How can a small protein grip a surface where oily and aromatic side chains lie among charged ones? Covering the oily groups releases water, but burying a charge without a partner is costly. That is the problem a SirA-like protein from Clostridium poses for this 66-residue minibinder. Nothing here is measured: structures and binding outcomes alike are computed.

Target sequence: MKEIDCRGFAYLKIIREIKKYFNSIGEGEAIVLVSNELERSNVIRYATHKGYHVEQEDEEHRFIIKIEKRGCLELEEEENIFSILITSEKLGESDEELGIILMKEYFELLNECDQLPREILFLNSAVKLFYKDSKVLEEIKMLHKKGVSILLNDTSIKYYNLKEEISFGEIVSMYDMLIVMKKSRKLVKV

Starting binder: VPGLENSSPREQALNRRFLRIRRARRRAFRAYRRRYGRYGRARMTRRDLFRMEDALEDEFVDALDQ

A model of the two together, with the target as the first chain:
């Protein structure tokens, strides 16, 4: 196991050592030692952003991060990354009452999945699911707490006068939504 | 400066400059998103910000190696 002792290093020097090691290999792991919790948090954020697997160990007097770079065979995990696009408050067409029931069931079951979307995009009338009396709002909030990004279209929010009712998530432009949709490996329209 | 004993004064100076630039860019990005994010003209995303930060990190890490 490679050990990278970065105690007493400035942030850039910590990153340089991590980058130097992991750029020199296709896959592998290392433990990184830093001097304090702030540095550990920063390294975790850096490594997570790079797509490395990160574990921290609680040891007395030591701040340790275990970082793993997975090889090309781990690309199957990236193929499981997906986004969900929702364009209506009802799931399906022609029967509004059934469509609302199905949408509630969809979010309930989604919360029970072991693999969650990276983000959910709410566009058009789908933003009506964020009215305070919405039967699905708590399920969406639960997904948000689990780390799912909630993106709400700004034009749709304005049309339905919802700005003051939004307590979580991010209101984004149609351009931002276009970029997210174009860059998604897998986009599931519901 | 205490707590940085394994980084030279040059390395510490580069680190401070990097952090200052990154902070300024993050602040500008938040202001940009506030101004343009609602009206469909925000062409830069948070992912684009991260790419810019990665490029900045690479530039400063290369400077450490000089």
């Amino acid at each position: 196991m490679k050990e990278i002792d970065c105690r007493g290093f400035a942030y850039l020097k910590i990153i340089r050592e991590i980058k130097k090691y992991f750029n020199s290999i296709g896959e592998g792991e290392a433990i990184v030692l830093v001097s304090n919790e702030l540095e550990r948090s920063n390294v975790i954020r850096y490594a997570t952003h790079k797509g490395y697997h990160v574990e921290q160990e609680d040891e007395e007097h030591r701040f340790i991060i275990k970082i793993e770079k997975r090889g090309c065979l781990e690309l199957e995990e990236e193929e499981n990354i997906f986004s969900i696009l929702i364009t209506s408050e009802k799931l399906g067409e022609s029967d509004e009452e059934l469509g609302i029931i199905l949408m509630k069931e969809y979010f309930e079951l989604l919360n029970e999945c072991d693999q969650l979307p990276r983000e959910i995009l709410f566009l058009n009338s789908a933003v009506k699911l964020f009215y305070k009396d919405s039967k699905v709002l708590e399920e969406i909030k639960m997904l948000h707490k689990k780390g799912v990004s909630i993106l709400l279209n700004d034009t749709s929010i304005k049309y339905y006068n919802l700005k003051e009712e939004i307590s979580f998530g991010e209101i984004v432009s149609m351009y931002d939504m276009l970029i997210v949709m174009k860059k998604s490996r897998k986009l599931v329209k519901v | 400066v205490p707590g940085l004993e394994n980084s030279s004064p040059r390395e510490q100076a580069l680190n401070r400059r990097f952090l200052r630039i990154r902070r300024a860019r993050r602040r500008a990005f938040r202001a940009y998103r506030r101004r343009y994010g609602r009206y469909g003209r925000a062409r830069m995303t948070r992912r684009d910000l991260f790419r810019m930060e990665d490029a900045l990190e690479d530039e400063f890490v290369d400077a450490l190696d000089q």

Each design adds substitutions to the reference, the best binder so far, and is compared with it. Residues belong to the binder unless marked as the target's.

What happens with F18->L, G37->N and E57->L? F18, in the first helix, rests on target Y11 and L12; E57, in the second, hydrogen-bonds to target Y11; loop residue G37 has no lasting contact.

Prediction: Binding is predicted to diminish sharply, with no reliable placement of the binder. Losing both a ring and a hydrogen bond at target Y11 may be responsible.

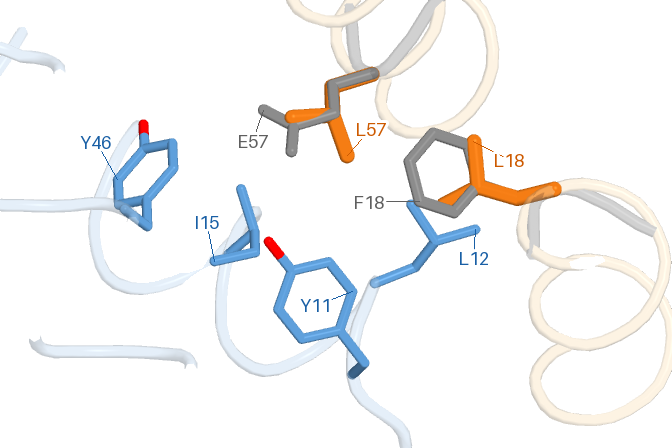
E57->L and F18->L beside target Y11, L12, I15 and Y46, with old side chains gray, new ones orange and target residues blue. Dashes in these pictures mark polar contacts in a single prediction; a bond that most other predictions lack is treated as absent in the text.

How do L14->Q, R43->M and F60->M fare? L14 grazes target L12, F60 lies against it, and loop residue R43 leans on target Y175.

Prediction: They are predicted to be harmful. The binder shifts and Q14 meets target L12, but M60 only brushes it, N15 and L64 stop packing against it, and M43 has no steady partner. Poorer coverage of that leucine may outweigh new salt bridges elsewhere.

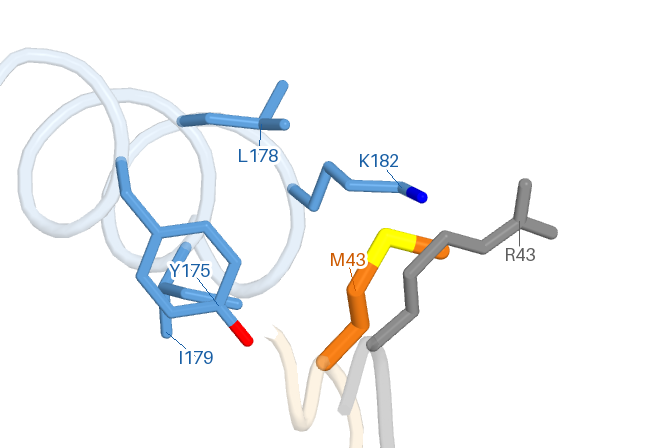
R43->M near target Y175, L178, I179 and K182.

What if F18->E and R43->D put acids where the binder touches target Y11, L12 and Y175?

Prediction: The design is predicted to bind far worse, and its position is uncertain. A carboxylate is probably a poor replacement for a ring on oily surface, though R43->D may share the blame.

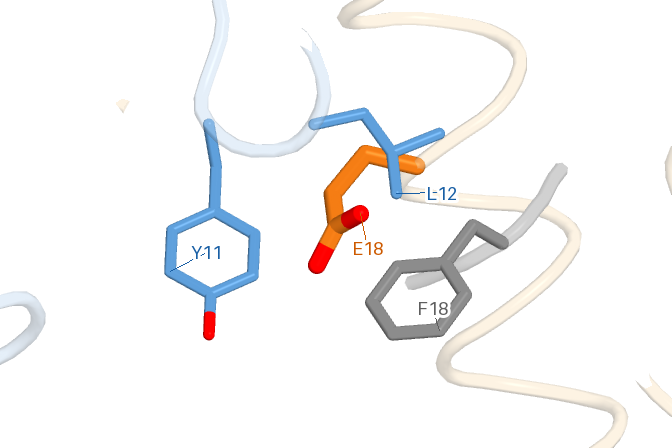
F18->E beside target Y11 and L12.

What do R22->K, R46->I and E57->G do? R22 skims target Y11, E57 hydrogen-bonds to it, and R46, in the second helix, has no regular partner.

Prediction: They are predicted to diminish binding, and no trustworthy complex emerges. Glycine cannot supply the side-chain hydrogen bond and may also loosen the helix.

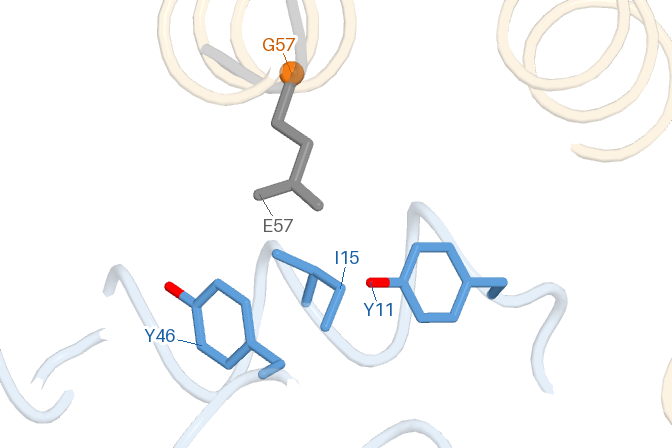
E57->G near target Y11, I15 and Y46.

How does the binder respond to S7->E, R43->P and V61->L? Loop residue S7 hydrogen-bonds to the backbone of target A10, R43 contacts target Y175, and V61, in the second helix, meets target R16.

Prediction: The set is predicted to be very harmful, leaving the binder's placement unresolved. A lost hydroxyl, a stiffened loop or crowding at position 61 could each contribute.

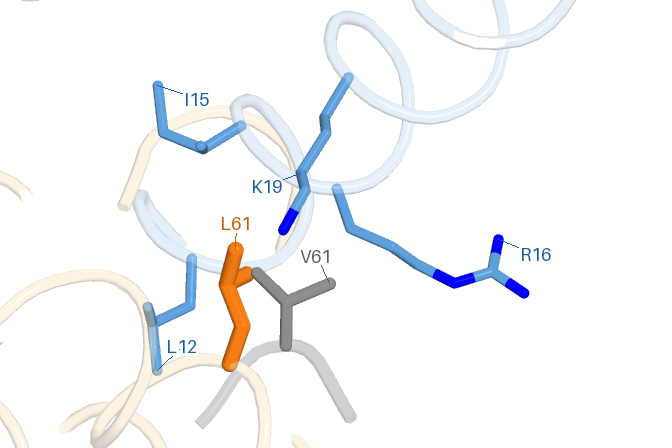
V61->L among target L12, I15, R16 and K19.

What about N15->D and L19->F, both in the first helix? N15 sits against target A10, Y11 and L12, hydrogen-bonding to the backbone of the last two, while L19 just reaches target Y11.

Prediction: The pair is predicted to boost binding and joins the reference. The binder shifts, D15 keeps both backbone bonds, and F19 lies against target Y11 and N42. Aspartate is well suited to accepting bonds from backbone NH groups, and the ring adds surface, so either could explain the gain.

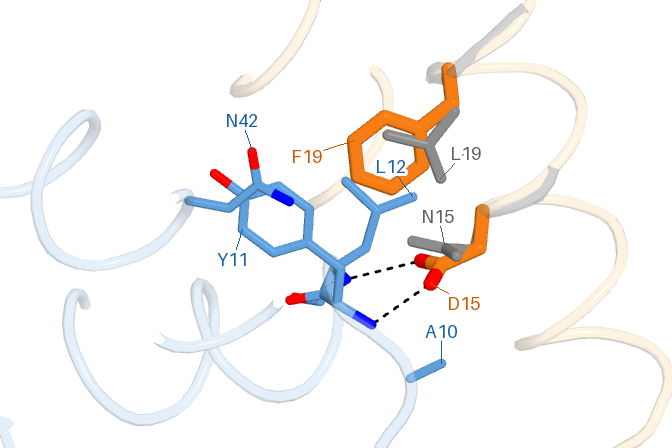
N15->D and L19->F with target A10, Y11, L12 and N42.

What comes of L14->G and V61->R? L14 lightly touches target L12, and V61 now nestles against target I15 and R16.

Prediction: This design is predicted to bind much worse, without a dependable arrangement. Arginine would bring bulk and positive charge next to target R16 and K19, and glycine may weaken the first helix.

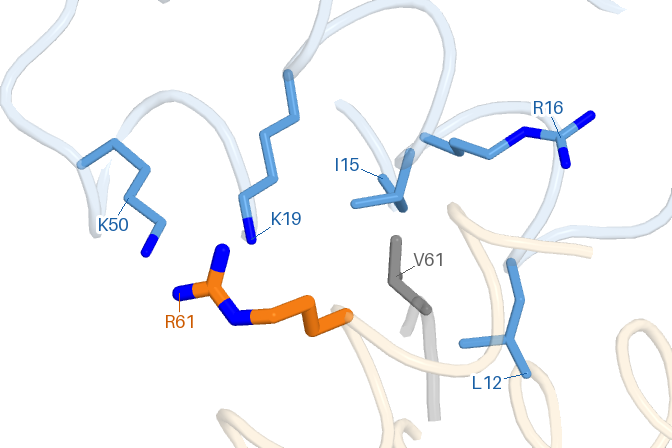
V61->R near target L12, I15, R16, K19 and K50.

How do R22->E, G40->A and E57->N play out? R22 now hydrogen-bonds to target N42, and loop residue G40 makes no consistent contact. E57 bonds to target Y11 and rests on target Y11, I15 and Y46.

Prediction: They are predicted to diminish binding greatly, and the model cannot settle the complex. The shorter asparagine may cover less of the target, and the charge reversal at 22 may cost a bond.

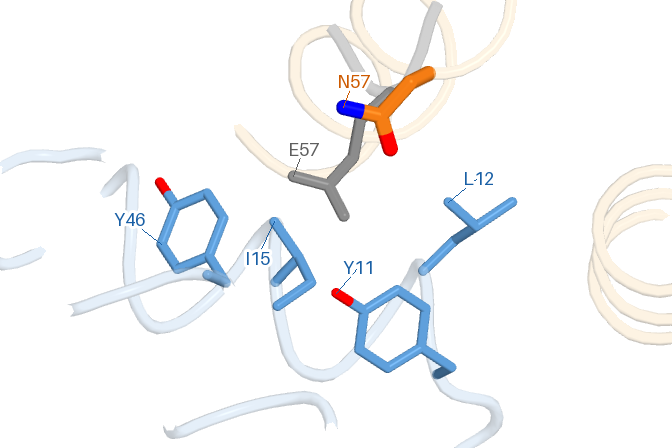
E57->N beside target Y11, L12, I15 and Y46.

What is the effect of D15->L and F60->M? D15 holds the backbone of target Y11 and L12, and F60 covers target L12.

Prediction: They are predicted to be strongly harmful, with no credible binding geometry. Leucine's side chain cannot hydrogen-bond, a likely cost, although F60->M also appeared in an earlier setback.

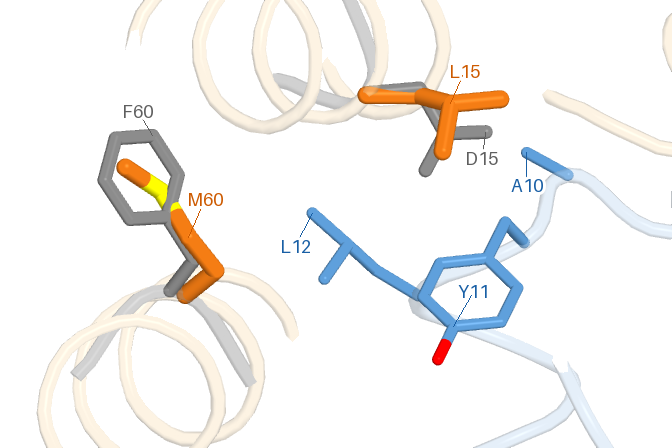
D15->L and F60->M with target A10, Y11 and L12.

And D15->H with F50->M and D58->L? D15 makes those backbone bonds; in the second helix, F50 touches target H49 and D58 forms a salt bridge with target K50.

Prediction: The design is predicted to bind far worse, and where it sits is unclear. Histidine may be too bulky to replace aspartate, while leucine cannot keep the salt bridge.

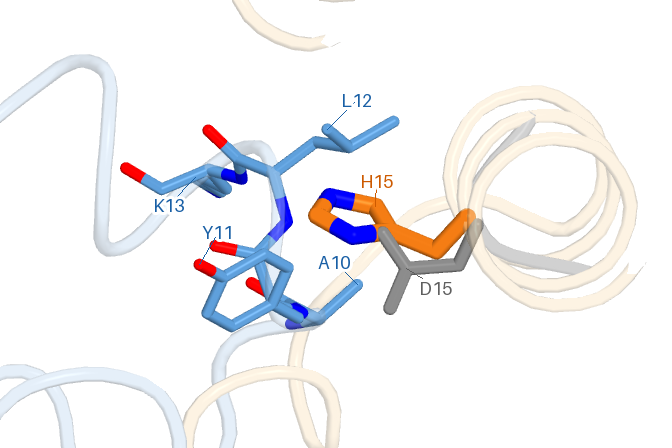
D15->H near target A10, Y11, L12 and K13.

What follows from R47->Y, F50->E and D54->Y, all in the second helix? R47 contacts target D114, F50 rests on target H49, and D54 is at that histidine's fringe.

Prediction: The trio is predicted to be helpful and is carried forward. The binder shifts, and Y47 hydrogen-bonds to target E119 while lying against target R118, I179, V180 and K183. Y54 takes over target H49 as E50 lets go, and R33 gains a salt bridge to target D176. Tyrosine's ring and hydroxyl plausibly suit this mixed surface.

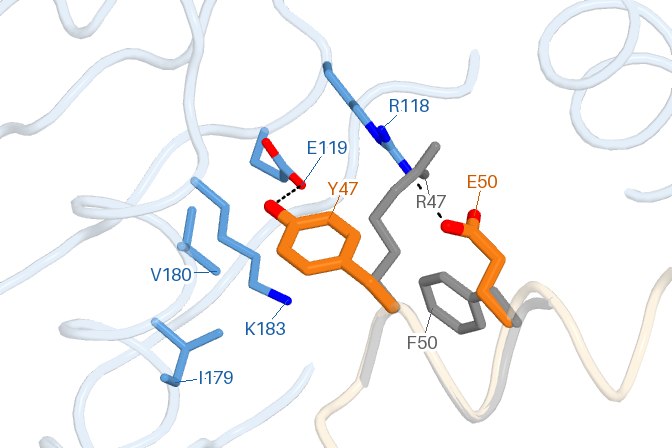
R47->Y and F50->E, with target R118, E119, I179, V180 and K183.

How about L49->Y, E57->Q and A63->L in the same helix? L49 and A63 have no stable target contacts, whereas E57 bonds to target Y11 and lies along target Y11 and I15.

Prediction: This design is predicted to bind better and becomes the reference. Q57 keeps the glutamate's contacts, and Y49 and L63 add none. Y54 gains target Y46, while Y47 loses target I179 and K183. Keeping the reach while shedding a charge may help at 57, but the contacts do not clearly explain the gain.

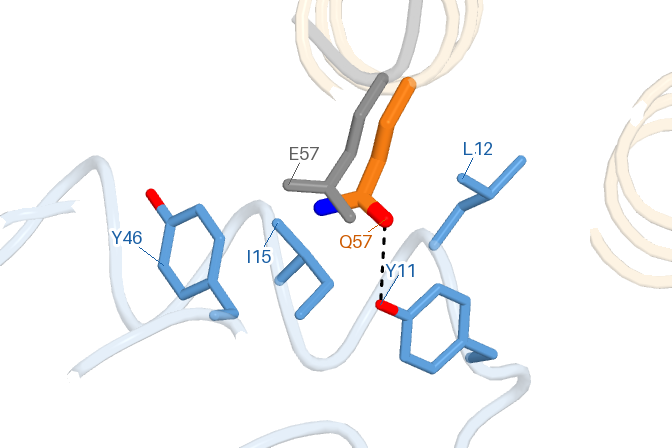
E57->Q beside target Y11, L12, I15 and Y46.

What do F19->E and R46->E bring? F19 lies on target Y11, and R46 now forms a salt bridge with target E170.

Prediction: They are predicted to diminish binding. Neither glutamate keeps a steady contact, probably because one removes aromatic packing and the other puts negative charge near an acid.

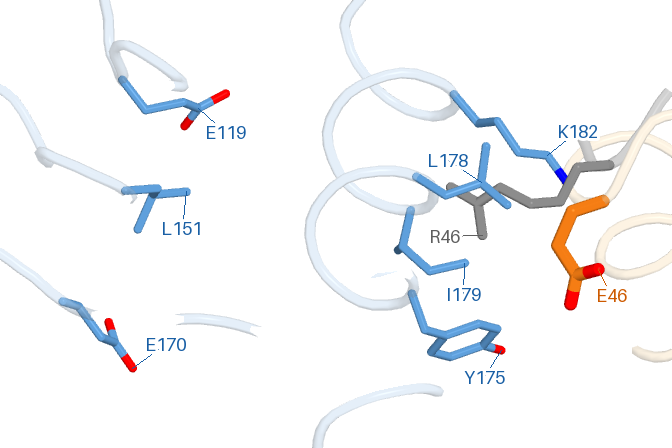
R46->E near target E119, L151, E170 and Y175.

What happens with N6->D, R38->K and D58->T? Loop residue N6 makes backbone-directed hydrogen bonds with target R7 and G8, bonds to target K13 through its own backbone and touches target F9. R38, also in a loop, skirts target D154, T155 and Y175; D58 now pairs with target K19.

Prediction: The combination is predicted to be very harmful, giving no reliable complex. Aspartate lacks asparagine's side-chain donor and threonine lacks a charge; either loss could matter.

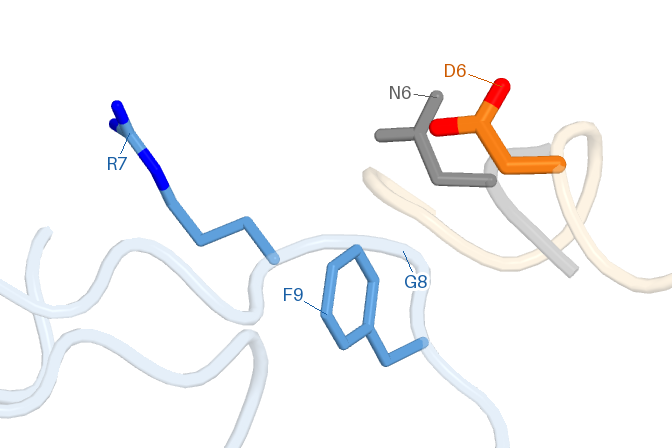
N6->D beside target R7, G8 and F9.

How do Y47->F, Q57->N and L64->F compare? Y47 bonds to target E119 and touches target V180. Q57 bonds to target Y11 and meets target I15, and L64, late in the second helix, covers target L12, K13 and R16.

Prediction: The design is predicted to bind much worse. F47 loses the bond to target E119, N57 keeps target Y11 but loses I15, and F64 retains the leucine's partners. The missing hydroxyl and shorter reach are plausible causes, though crowding by F64 remains possible.

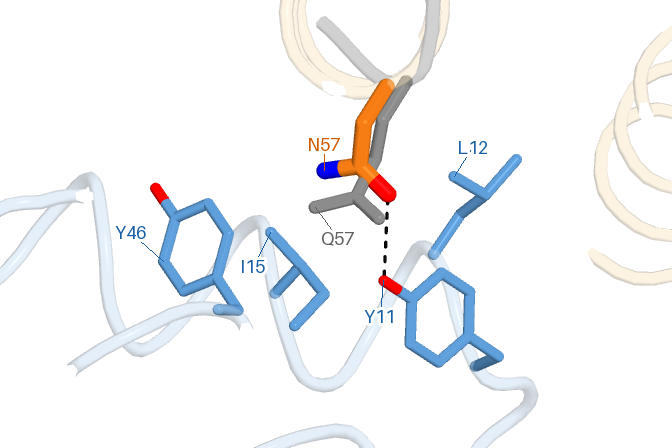
Q57->N with target Y11, L12, I15 and Y46.

What of V61->A and D62->E? V61 fits against target I15 and R16, and its neighbor D62 forms a salt bridge with target K19.

Prediction: The pair is predicted to be harmful. E62 keeps the bridge, but A61 reaches only target R16, so uncovering target I15 is the likelier cost.

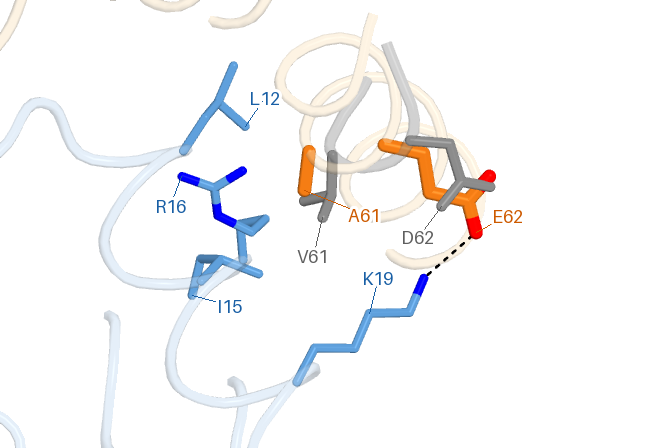
V61->A and D62->E near target L12, I15, R16 and K19.

The best design overall carries N15->D, L19->F, R47->Y, L49->Y, F50->E, D54->Y, E57->Q and A63->L. It is predicted to bind far better than the starting binder, with a confidently modelled interface.

Final binder: VPGLENSSPREQALDRRFFRIRRARRRAFRAYRRRYGRYGRARMTRYDYERMEYALQDEFVDLLDQ

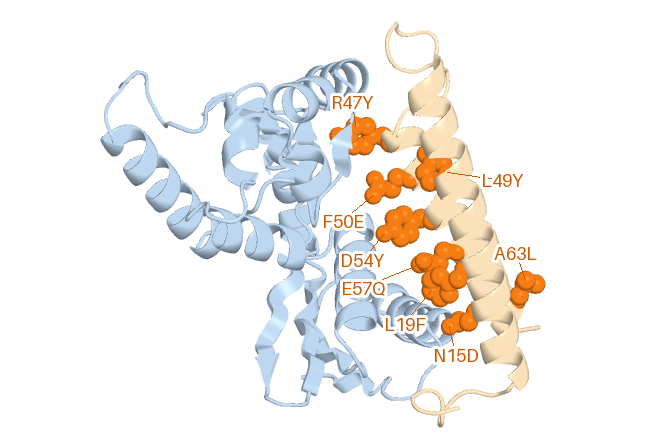
The whole final complex, with the target pale blue, the binder pale orange and side chains that differ from the start as orange spheres.

So what does this target want? Since substitutions always came in groups, each position's role is an inference. The predictions favor covering target Y11, L12 and I15 with aromatic rings at 18, 19 and 60, valine at 61 and leucine at 64. They favor a small hydrogen-bond acceptor at 15 for the target's backbone, asparagine at 6, and a long polar side chain such as glutamine at 57.

Around that core, they favor tyrosines at 47 and 54, for target E119 and H49 respectively. Charges are complementary: acids at 11, 58, 62 and 65 face target K13, K19 and R16, while arginines at 33 and 46 face target E170 and D176.

The predictions argue against acids at 18, 19 or 46, leucine or histidine at 15, methionine at 60, a short or purely oily residue at 57, and either enlarging or shrinking the valine at 61.